# Nanobody recognition of a DUF4183 domain, edit by edit

The target is a DUF4183 domain-containing protein from Priestia, possibly a single domain of a longer chain: MATTSLLYVTSSDGEKLEYTDSDASPNSETNEILSPSEVSYINLFINGMIQPQSNYTVEKGKLVLNEPLEETTPIVLQFIIIN

The starting binder is a nanobody (VHH) of 120 residues: EVQLAESGGGLVEPGGSLRLSCAASGRHSRVFGFGWGRQAPGKQRELVATIIGEHLTFYVDSVKGRFTISRDNAKNTVYLQMNSLKPEDTAVYYCNALVLISLGTTEESWGQGTQVTVSS

Modelled complex:
């Protein structure tokens, strides 16, 4: 069983709750936010800390956080694909 | 199950350096992230450094510029290089692994800890 990980990386502006494909930083491995139906599992890390699934929503091309983050806070979505 | 074994702790003077190691064994092919946490007496454990994937690293502000997390995939080992150590860095340091289990659920696995004491 092979496991593949793809990272979407961005950071907070201090106010916004919605992040899209255009928010991807250059050090992302993908600039597309994949839907839960396209992958096996999704993790969210805020400042390197894994978040409970109930704290955010992911759909194709969009990440929505339940609350705003401090400006410059790193945000990482990890898409895990198990074949 | 992933087994984590830390080493490299000890007593060091302020301004000194230590390199912590953590070897992962068992079902480590499902590990997608590593970290180092620490727990000082009377305080809660805090993550101080994480590495996600192969190269994406994060540090808490109190250790930025002084600590470096890295990994060696061939050895399934994660390291914490600790420079310019301060008395406030005194804590038990724990290795952390983020493991994808067979039901698509992520679990944290923690090691037993290694003591770091920074004292003159």
């Amino acid at each position: 069983m092979a496991t593949t990980s793809l990272l979407y990386v961005t950071s907070s502006d201090g106010e916004k709750l919605e992040y899209t494909d255009s928010d991807a930083s250059p050090n992302s491995e993908t600039n597309e936010i994949l839907s839960p139906s396209e992958v096996s599992y999704i993790n969210l890390f805020i400042n390197g800390m894994i978040q409970p699934q109930s704290n955010y929503t992911v759909e194709k091309g969009k990440l929505v956080l339940n609350e705003p983050l401090e400006e410059t806070t790193p945000i990482v979505l990890q898409f895990i694909i198990i074949n | 199950e992933v087994q984590l074994a830390e080493s490299g702790g000890g007593l060091v003077e302020p301004g000194g350096s230590l390199r912590l190691s953590c070897a992962a064994s068992g079902r480590h092919s499902r590990v997608f992230g590593f970290g180092w946490g620490r727990q000082a007496p009377g305080k809660q454990r805090e993550l101080v450094a994480t590495i996600i994937g192969e190269h994406l690293t994060f540090y808490v502000d109190s250790v930025k510029g002084r600590f470096t997390i890295s990994r060696d995939n061939a050895k399934n080992t994660v390291y914490l290089q600790m420079n310019s150590l301060k008395p406030e860095d005194t804590a038990v340091y724990y290795c952390n692994a983020l493991v994808l289990i067979s039901l698509g659920t992520t679990e944290e696995s923690w090691g037993q800890g290694t003591q770091v004491t920074v004292s003159s």

The site lies mostly on the target's strands, which display the hydrophobic side chains of Leu7, Phe45, Val76, Ile80 and Ile82 alongside Tyr41 and polar residues such as Thr3 and Gln78. A loop adds Asn47, Gly48 and Ile50. The nanobody meets this surface with all three of its binding loops, CDR1, CDR2 and CDR3. Residues are numbered sequentially along each chain, without an antibody numbering scheme.

Nothing here has been measured: the structures and the effects on binding all come from computation. Each mutant is compared with the parent, meaning the best design up to that point.

## F58Y

The edit adds a hydroxyl to Phe58 in the binder's CDR2, whose ring rests against the target's Asn47, Gly48, Pro74 and Val76.

The change is predicted to be harmful, and the parent is retained. The mutant has no reliably modelled position on the target, so its contacts are unknown. One possibility is that the ring's tip lies in close quarters, where a hydroxyl would have to shed water without finding a partner.

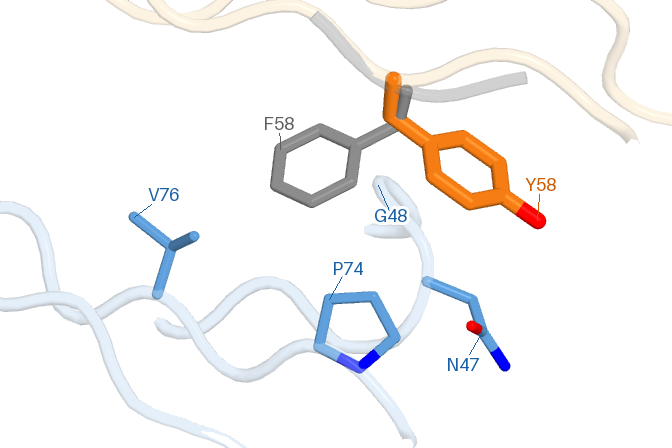
F58Y beside the target's Asn47, Gly48, Pro74 and Val76, with the old side chain in gray, the new one in orange and target residues in blue. Throughout, dashed lines are the polar contacts of just the one model drawn; the description keeps to bonds found in a majority of the models.

## L56P

Leu56, also in CDR2, lies against Leu7 and Val76 on the target's strands. This mutant puts proline in its place.

The predicted harm is large, and leucine stays. No dependable picture of the complex emerges. Proline reaches less far than leucine, restricts the backbone and lacks an amide hydrogen, so it may both uncover the hydrophobic patch and distort the loop.

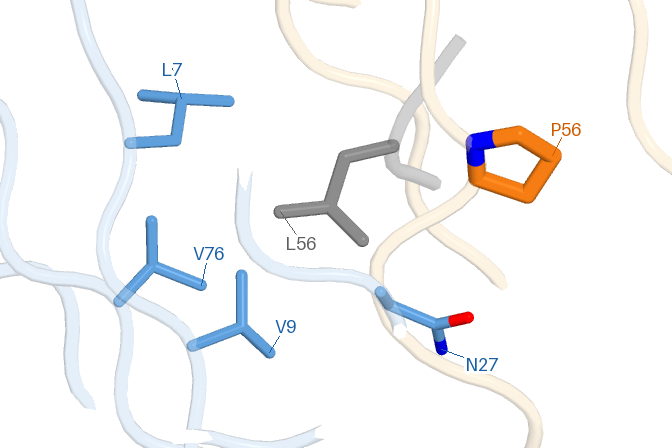
L56P with the target's Leu7, Val9, Asn27 and Val76.

## F32L and F58H

Two binder phenylalanines change together. Phe32 in CDR1, which touches the target's Ile80, becomes leucine. Phe58, seated against the target's Asn47, Gly48, Pro74 and Val76, becomes histidine.

Together the edits are predicted to be very harmful, and neither is kept. The binder's placement becomes uncertain. Leucine exchanges a flat ring for a forked chain, while histidine brings polar nitrogens to a largely nonpolar contact. Either could be responsible, and this mutant cannot separate them.

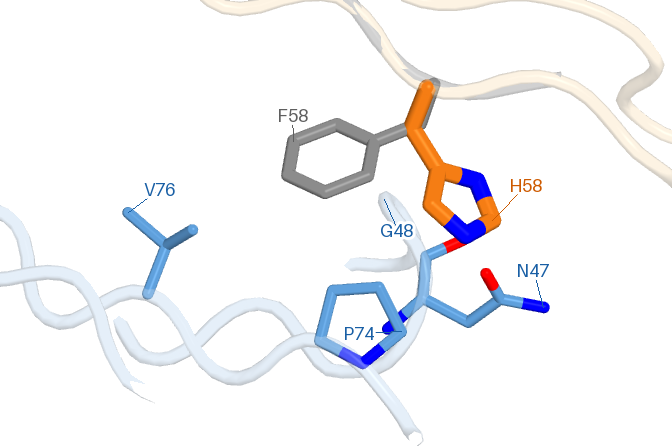
F58H, with the mutant laid onto the parent's pose, near the target's Asn47, Gly48, Pro74 and Val76.

## G33A

Gly33 in CDR1 has no side chain and makes no consistent contact with the target. Alanine gives it a methyl group.

This addition is predicted to be helpful, and the mutant becomes the parent. Ala33 touches the target's Phe45, and the binder's Ile52 gains a contact with the target's Val76. The methyl probably fills a small gap beside the aromatic ring. Alanine is also less flexible than glycine, which may steady the loop.

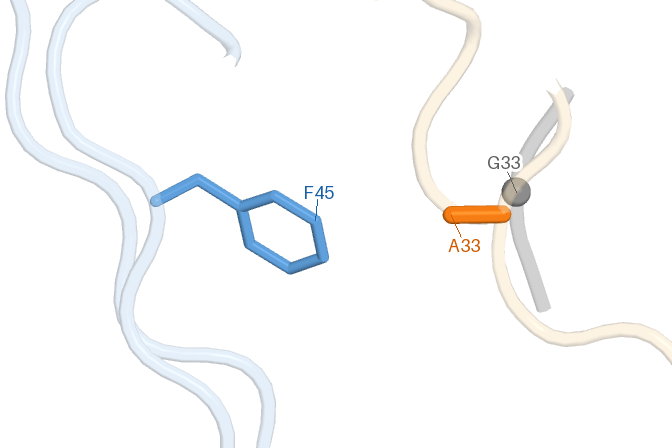
G33A next to the target's Phe45.

## T50A

The binder's Thr50, in CDR2, sits against the target's Gly48 and forms a hydrogen bond to its backbone. Alanine shortens the side chain and removes its hydroxyl.

The edit is predicted to be harmless but brings no gain, so the parent keeps threonine. Ala50 still touches Gly48 without the hydrogen bond, and the binder's Leu47 now meets the target's Gly48 and Met49. That packing may compensate, or the bond may be worth little more than the bonds to water it replaces.

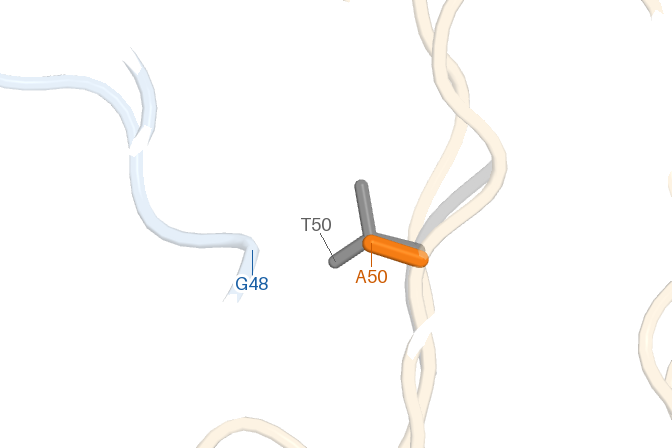
T50A beside the target's Gly48.

## T106Y

In the current parent, Thr106 of CDR3 leans on the target's Tyr41. Here it becomes a tyrosine itself.

A strongly harmful effect is predicted, and the edit is dropped. The mutant cannot be placed on the target with confidence. Although two aromatic rings can pack well together, they need room and a suitable angle, and a space that suits threonine may offer neither.

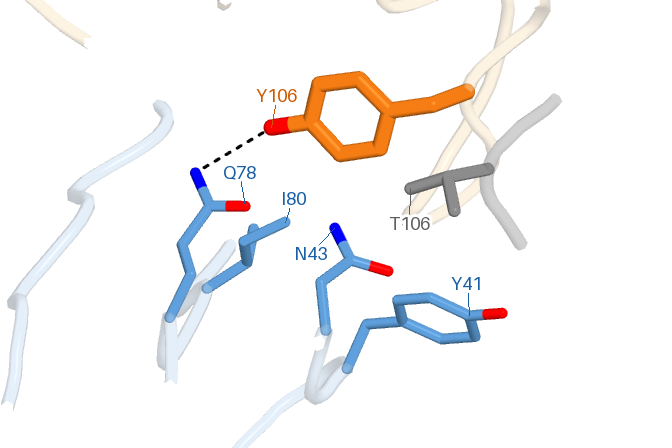
T106Y among the target's Tyr41, Asn43, Gln78 and Ile80.

## E108D

Glu108 in CDR3 only grazes the target's Ile50. Aspartate keeps the negative charge on a chain that is shorter by a methylene group.

The prediction is neutral, and Glu108 remains. Asp108 brushes Ile50 just as lightly. A carboxylate at the rim of an interface probably stays mostly in water, where its exact reach matters little.

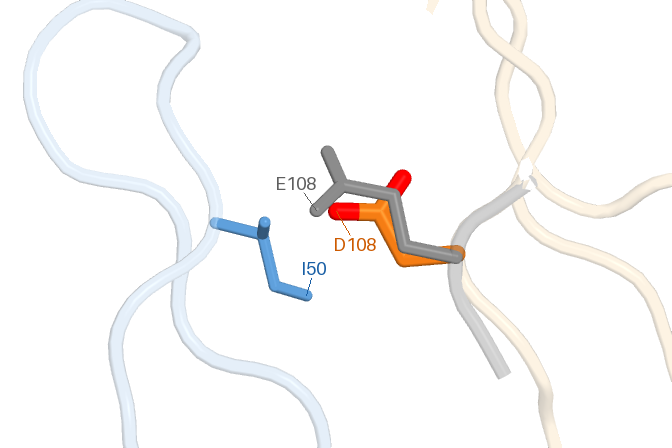
E108D near the target's Ile50.

## F32M

The binder's Phe32 rests on the target's Ile80, while its backbone forms a hydrogen bond with the target's Gln78. Methionine replaces the ring with an unbranched, flexible chain.

The substitution is predicted to be helpful and is carried forward. Met32 keeps both the hydrogen bond and the contact with Ile80, so a change of partners does not explain the gain. Its flexible chain may simply follow the target's surface more closely than a rigid ring can.

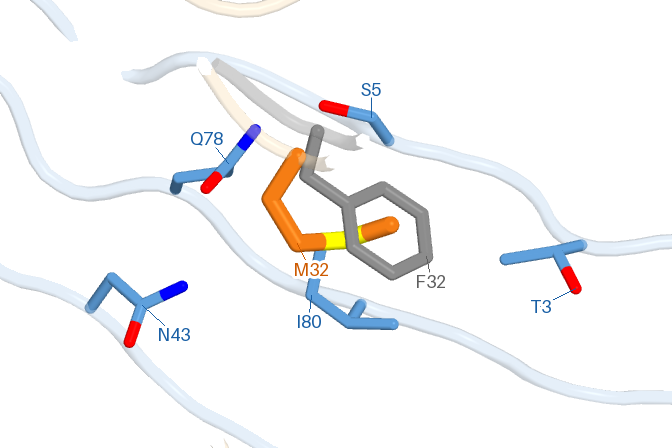
F32M with the target's Thr3, Ser5, Asn43, Gln78 and Ile80.

## L103I

Leu103 in CDR3 has no lasting contact with the target. Isoleucine has the same atoms, but its branch lies closer to the backbone.

The rearrangement is predicted to be helpful, and Ile103 joins the parent. It lies against the target's Ile82, which the binder's Leu100 also touches. Moving the branch probably turns nonpolar surface toward the target and extends this hydrophobic cluster without adding bulk.

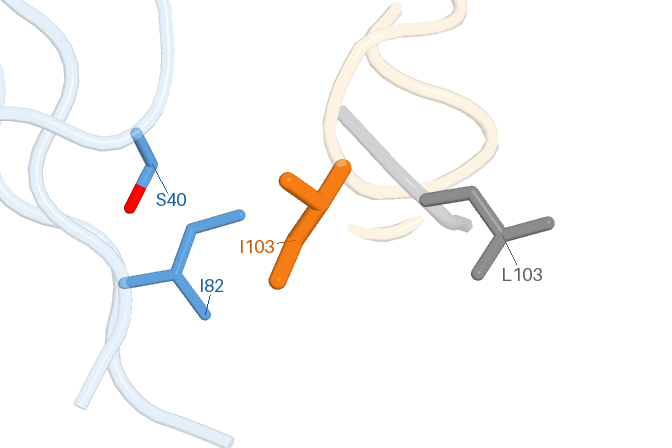
L103I beside the target's Ser40 and Ile82.

## R30S and I52V

Both edits shorten a binder side chain. Arg30 in CDR1, which touches the target's Thr3, becomes serine. Ile52 in CDR2, which touches the target's Leu7, Phe45 and Val76, becomes valine.

As a pair they are predicted to be helpful, and both pass into the parent. Ser30 stays against Thr3 and now forms a hydrogen bond with it. Val52 keeps Leu7 and Phe45 but no longer reaches Val76, and the binder's Thr50 loses its packing against the target's Gly48. The new bond could account for the gain, as could relief of crowding around position 52, but neither edit is tested alone.

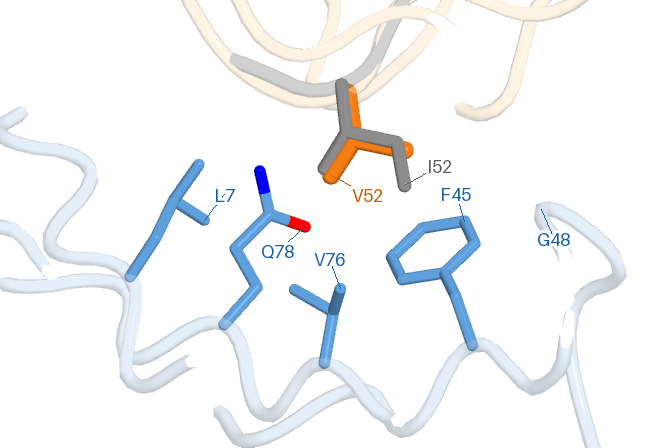
I52V among the target's Leu7, Phe45, Gly48, Val76 and Gln78.

## T106E

This mutant returns to the binder's Thr106 and its contact with the target's Tyr41, introducing the longer, negatively charged glutamate.

The edit is predicted to be harmful and is set aside. Glu106 nevertheless touches Tyr41 and adds a hydrogen bond to it. Partly removing a carboxylate from water may cost more than the bond repays. As with tyrosine, the side chain may also be too large for the position.

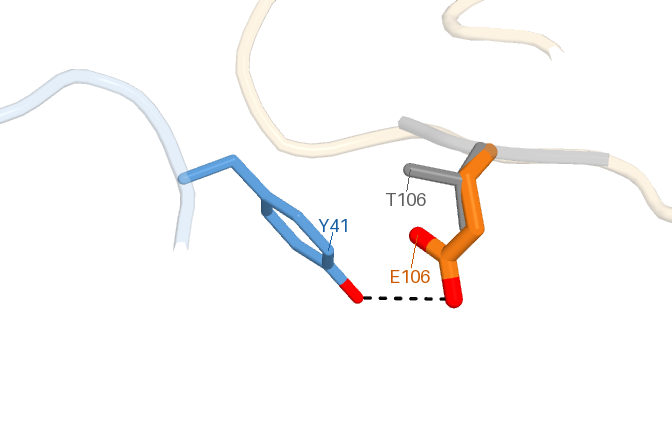
T106E next to the target's Tyr41.

## A33V

The methyl of the binder's Ala33 touches the target's Phe45. Valine enlarges it into a branched side chain.

The enlargement is predicted to be highly harmful, so alanine stays. Val33 still meets Phe45, but the binder's Leu98 loses its contact with that ring. The binder's Ser30 also loses its packing against the target's Thr3, while Leu100 of CDR3 picks up the target's Met1. These scattered shifts suggest that valine overfills the gap and nudges the binder out of place. The space seems to fit a methyl and little more.

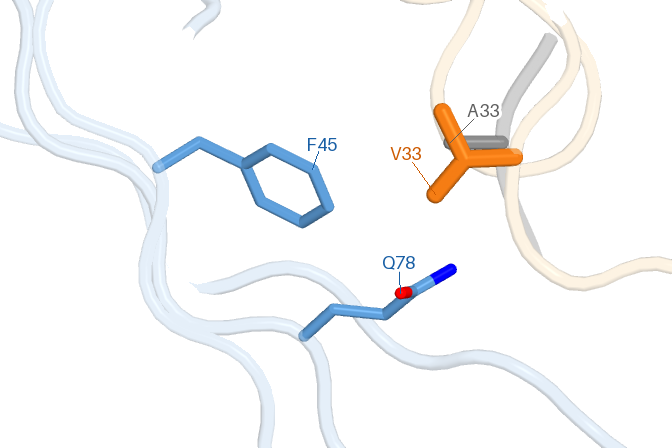
A33V with the target's Phe45 and Gln78.

## H55P

His55 in CDR2 makes no persistent contact with the target and directly precedes the binder's Leu56. The edit changes it to proline.

The mutant is predicted to suffer serious harm and is not adopted. Pro55 also stays clear of the target, and the only contact change is that the binder's Thr50 again packs against the target's Gly48. The contacts do not explain the result. Proline may strain the loop that presents Val52, Leu56 and Phe58.

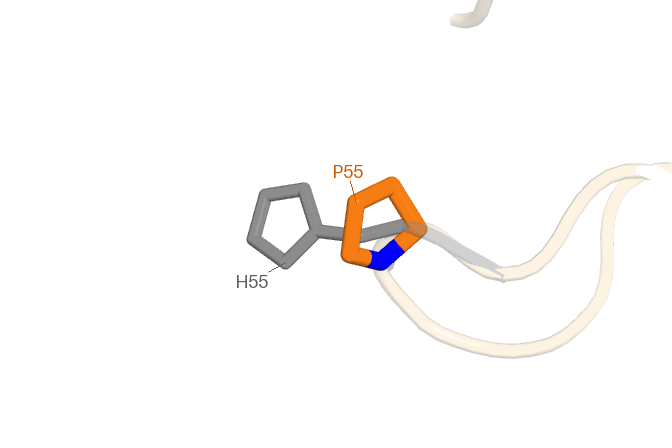
H55P, with no target residue near enough to be drawn.

## M32L

Met32 of the binder touches the target's Ile80 and bonds through its backbone to the target's Gln78. Leucine is similar in size and also nonpolar, but branched.

The exchange is predicted to be very harmful, and the parent keeps methionine. Leu32 preserves both interactions, and the binder's Thr50 regains its packing on the target's Gly48, so the contacts offer no explanation. Perhaps the space accepts a flat ring or a slender chain more readily than a forked one. The result suggests that leucine could have contributed to the earlier loss with F32L and F58H, though it does not clear histidine.

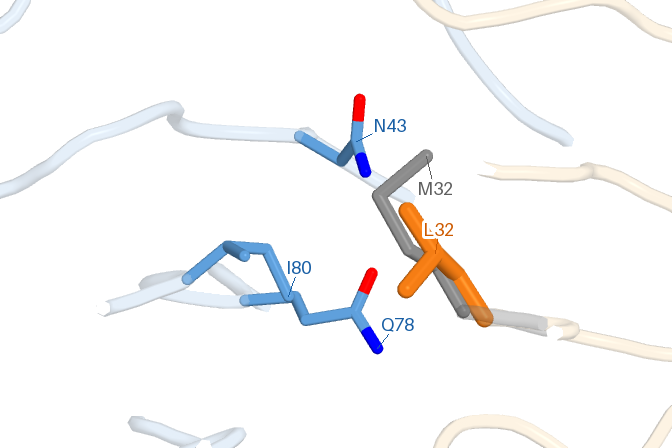
M32L beside the target's Asn43, Gln78 and Ile80.

## G104Q

Gly104 in CDR3 makes only glancing contact with the target's Tyr41. Glutamine adds a long, polar side chain.

The added bulk is predicted to be harmless, with no benefit, and the parent is unchanged. Gln104 skims the target's Ser40 and Tyr41 without engaging either firmly. It probably extends into water at the edge of the site.

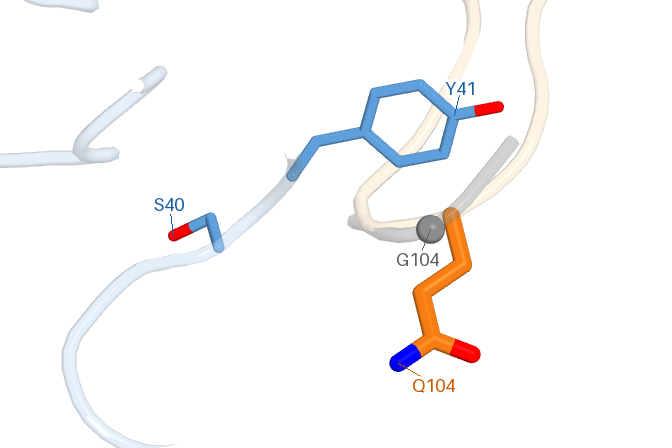
G104Q near the target's Ser40 and Tyr41.

## T106L

The binder's Thr106, still against the target's Tyr41, now becomes leucine, which is larger and wholly nonpolar.

Leucine is predicted to be harmful here, and threonine is retained. Leu106 keeps the contact with Tyr41, while the binder's Ser30 loses its packing against the target's Thr3. Aromatic, charged and aliphatic replacements all fare worse than threonine, and all are larger. The position may therefore need a compact side chain, or threonine's branch next to the backbone may help shape CDR3.

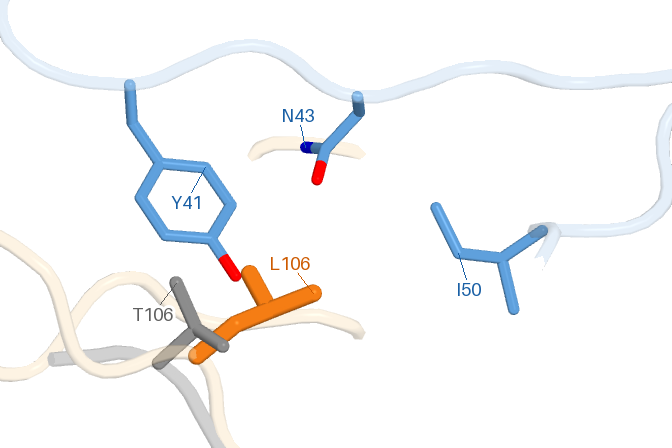
T106L with the target's Tyr41, Asn43 and Ile50.

## The resulting design

The best design overall carries R30S, F32M, G33A, I52V and L103I. It is predicted to be far better than the starting binder, and its interface is modelled with confidence.

Its sequence is: EVQLAESGGGLVEPGGSLRLSCAASGRHSSVMAFGWGRQAPGKQRELVATIVGEHLTFYVDSVKGRFTISRDNAKNTVYLQMNSLKPEDTAVYYCNALVLISIGTTEESWGQGTQVTVSS

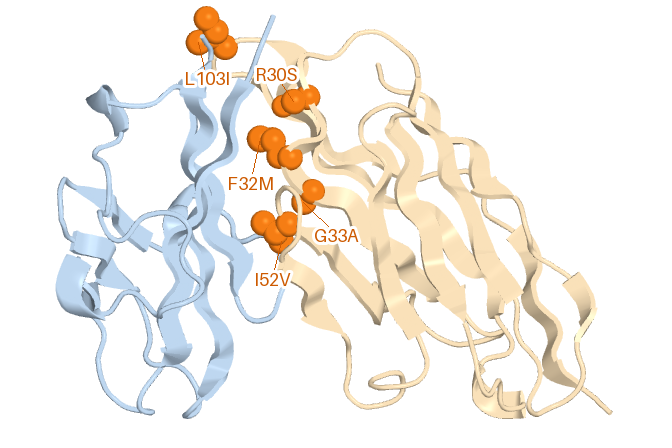
The final complex, with the target in pale blue, the binder in pale orange and the side chains that differ from the start as orange spheres.

## What this target wants from a binder

The predictions favor closely fitted nonpolar side chains across the target's strands. The target's Phe45 is covered by the binder's Ala33, Val52 and Leu98, and position 33 does best with alanine, ahead of both glycine and valine. In CDR2, Leu56 covers the target's Leu7 and Val76, and Phe58 supplies a nonpolar ring against the target's Asn47, Gly48, Pro74 and Val76.

Against the target's Ile80, flexible methionine is favored at binder position 32, with its backbone bonded to the target's Gln78. The target's Ile82 takes the aliphatic Leu100 and Ile103, and its Tyr41 is best matched by the compact Thr106. Ser30 offers a hydrogen bond to the target's Thr3, although its benefit cannot be separated from that of Val52. The binder's Thr50 and the peripheral positions 104 and 108 tolerate the replacements tried.

The predictions argue against proline at binder positions 55 and 56, tyrosine at 58, leucine at 32, and larger side chains at 33 and 106. On this surface, size and shape appear to count for more than an extra hydrogen bond.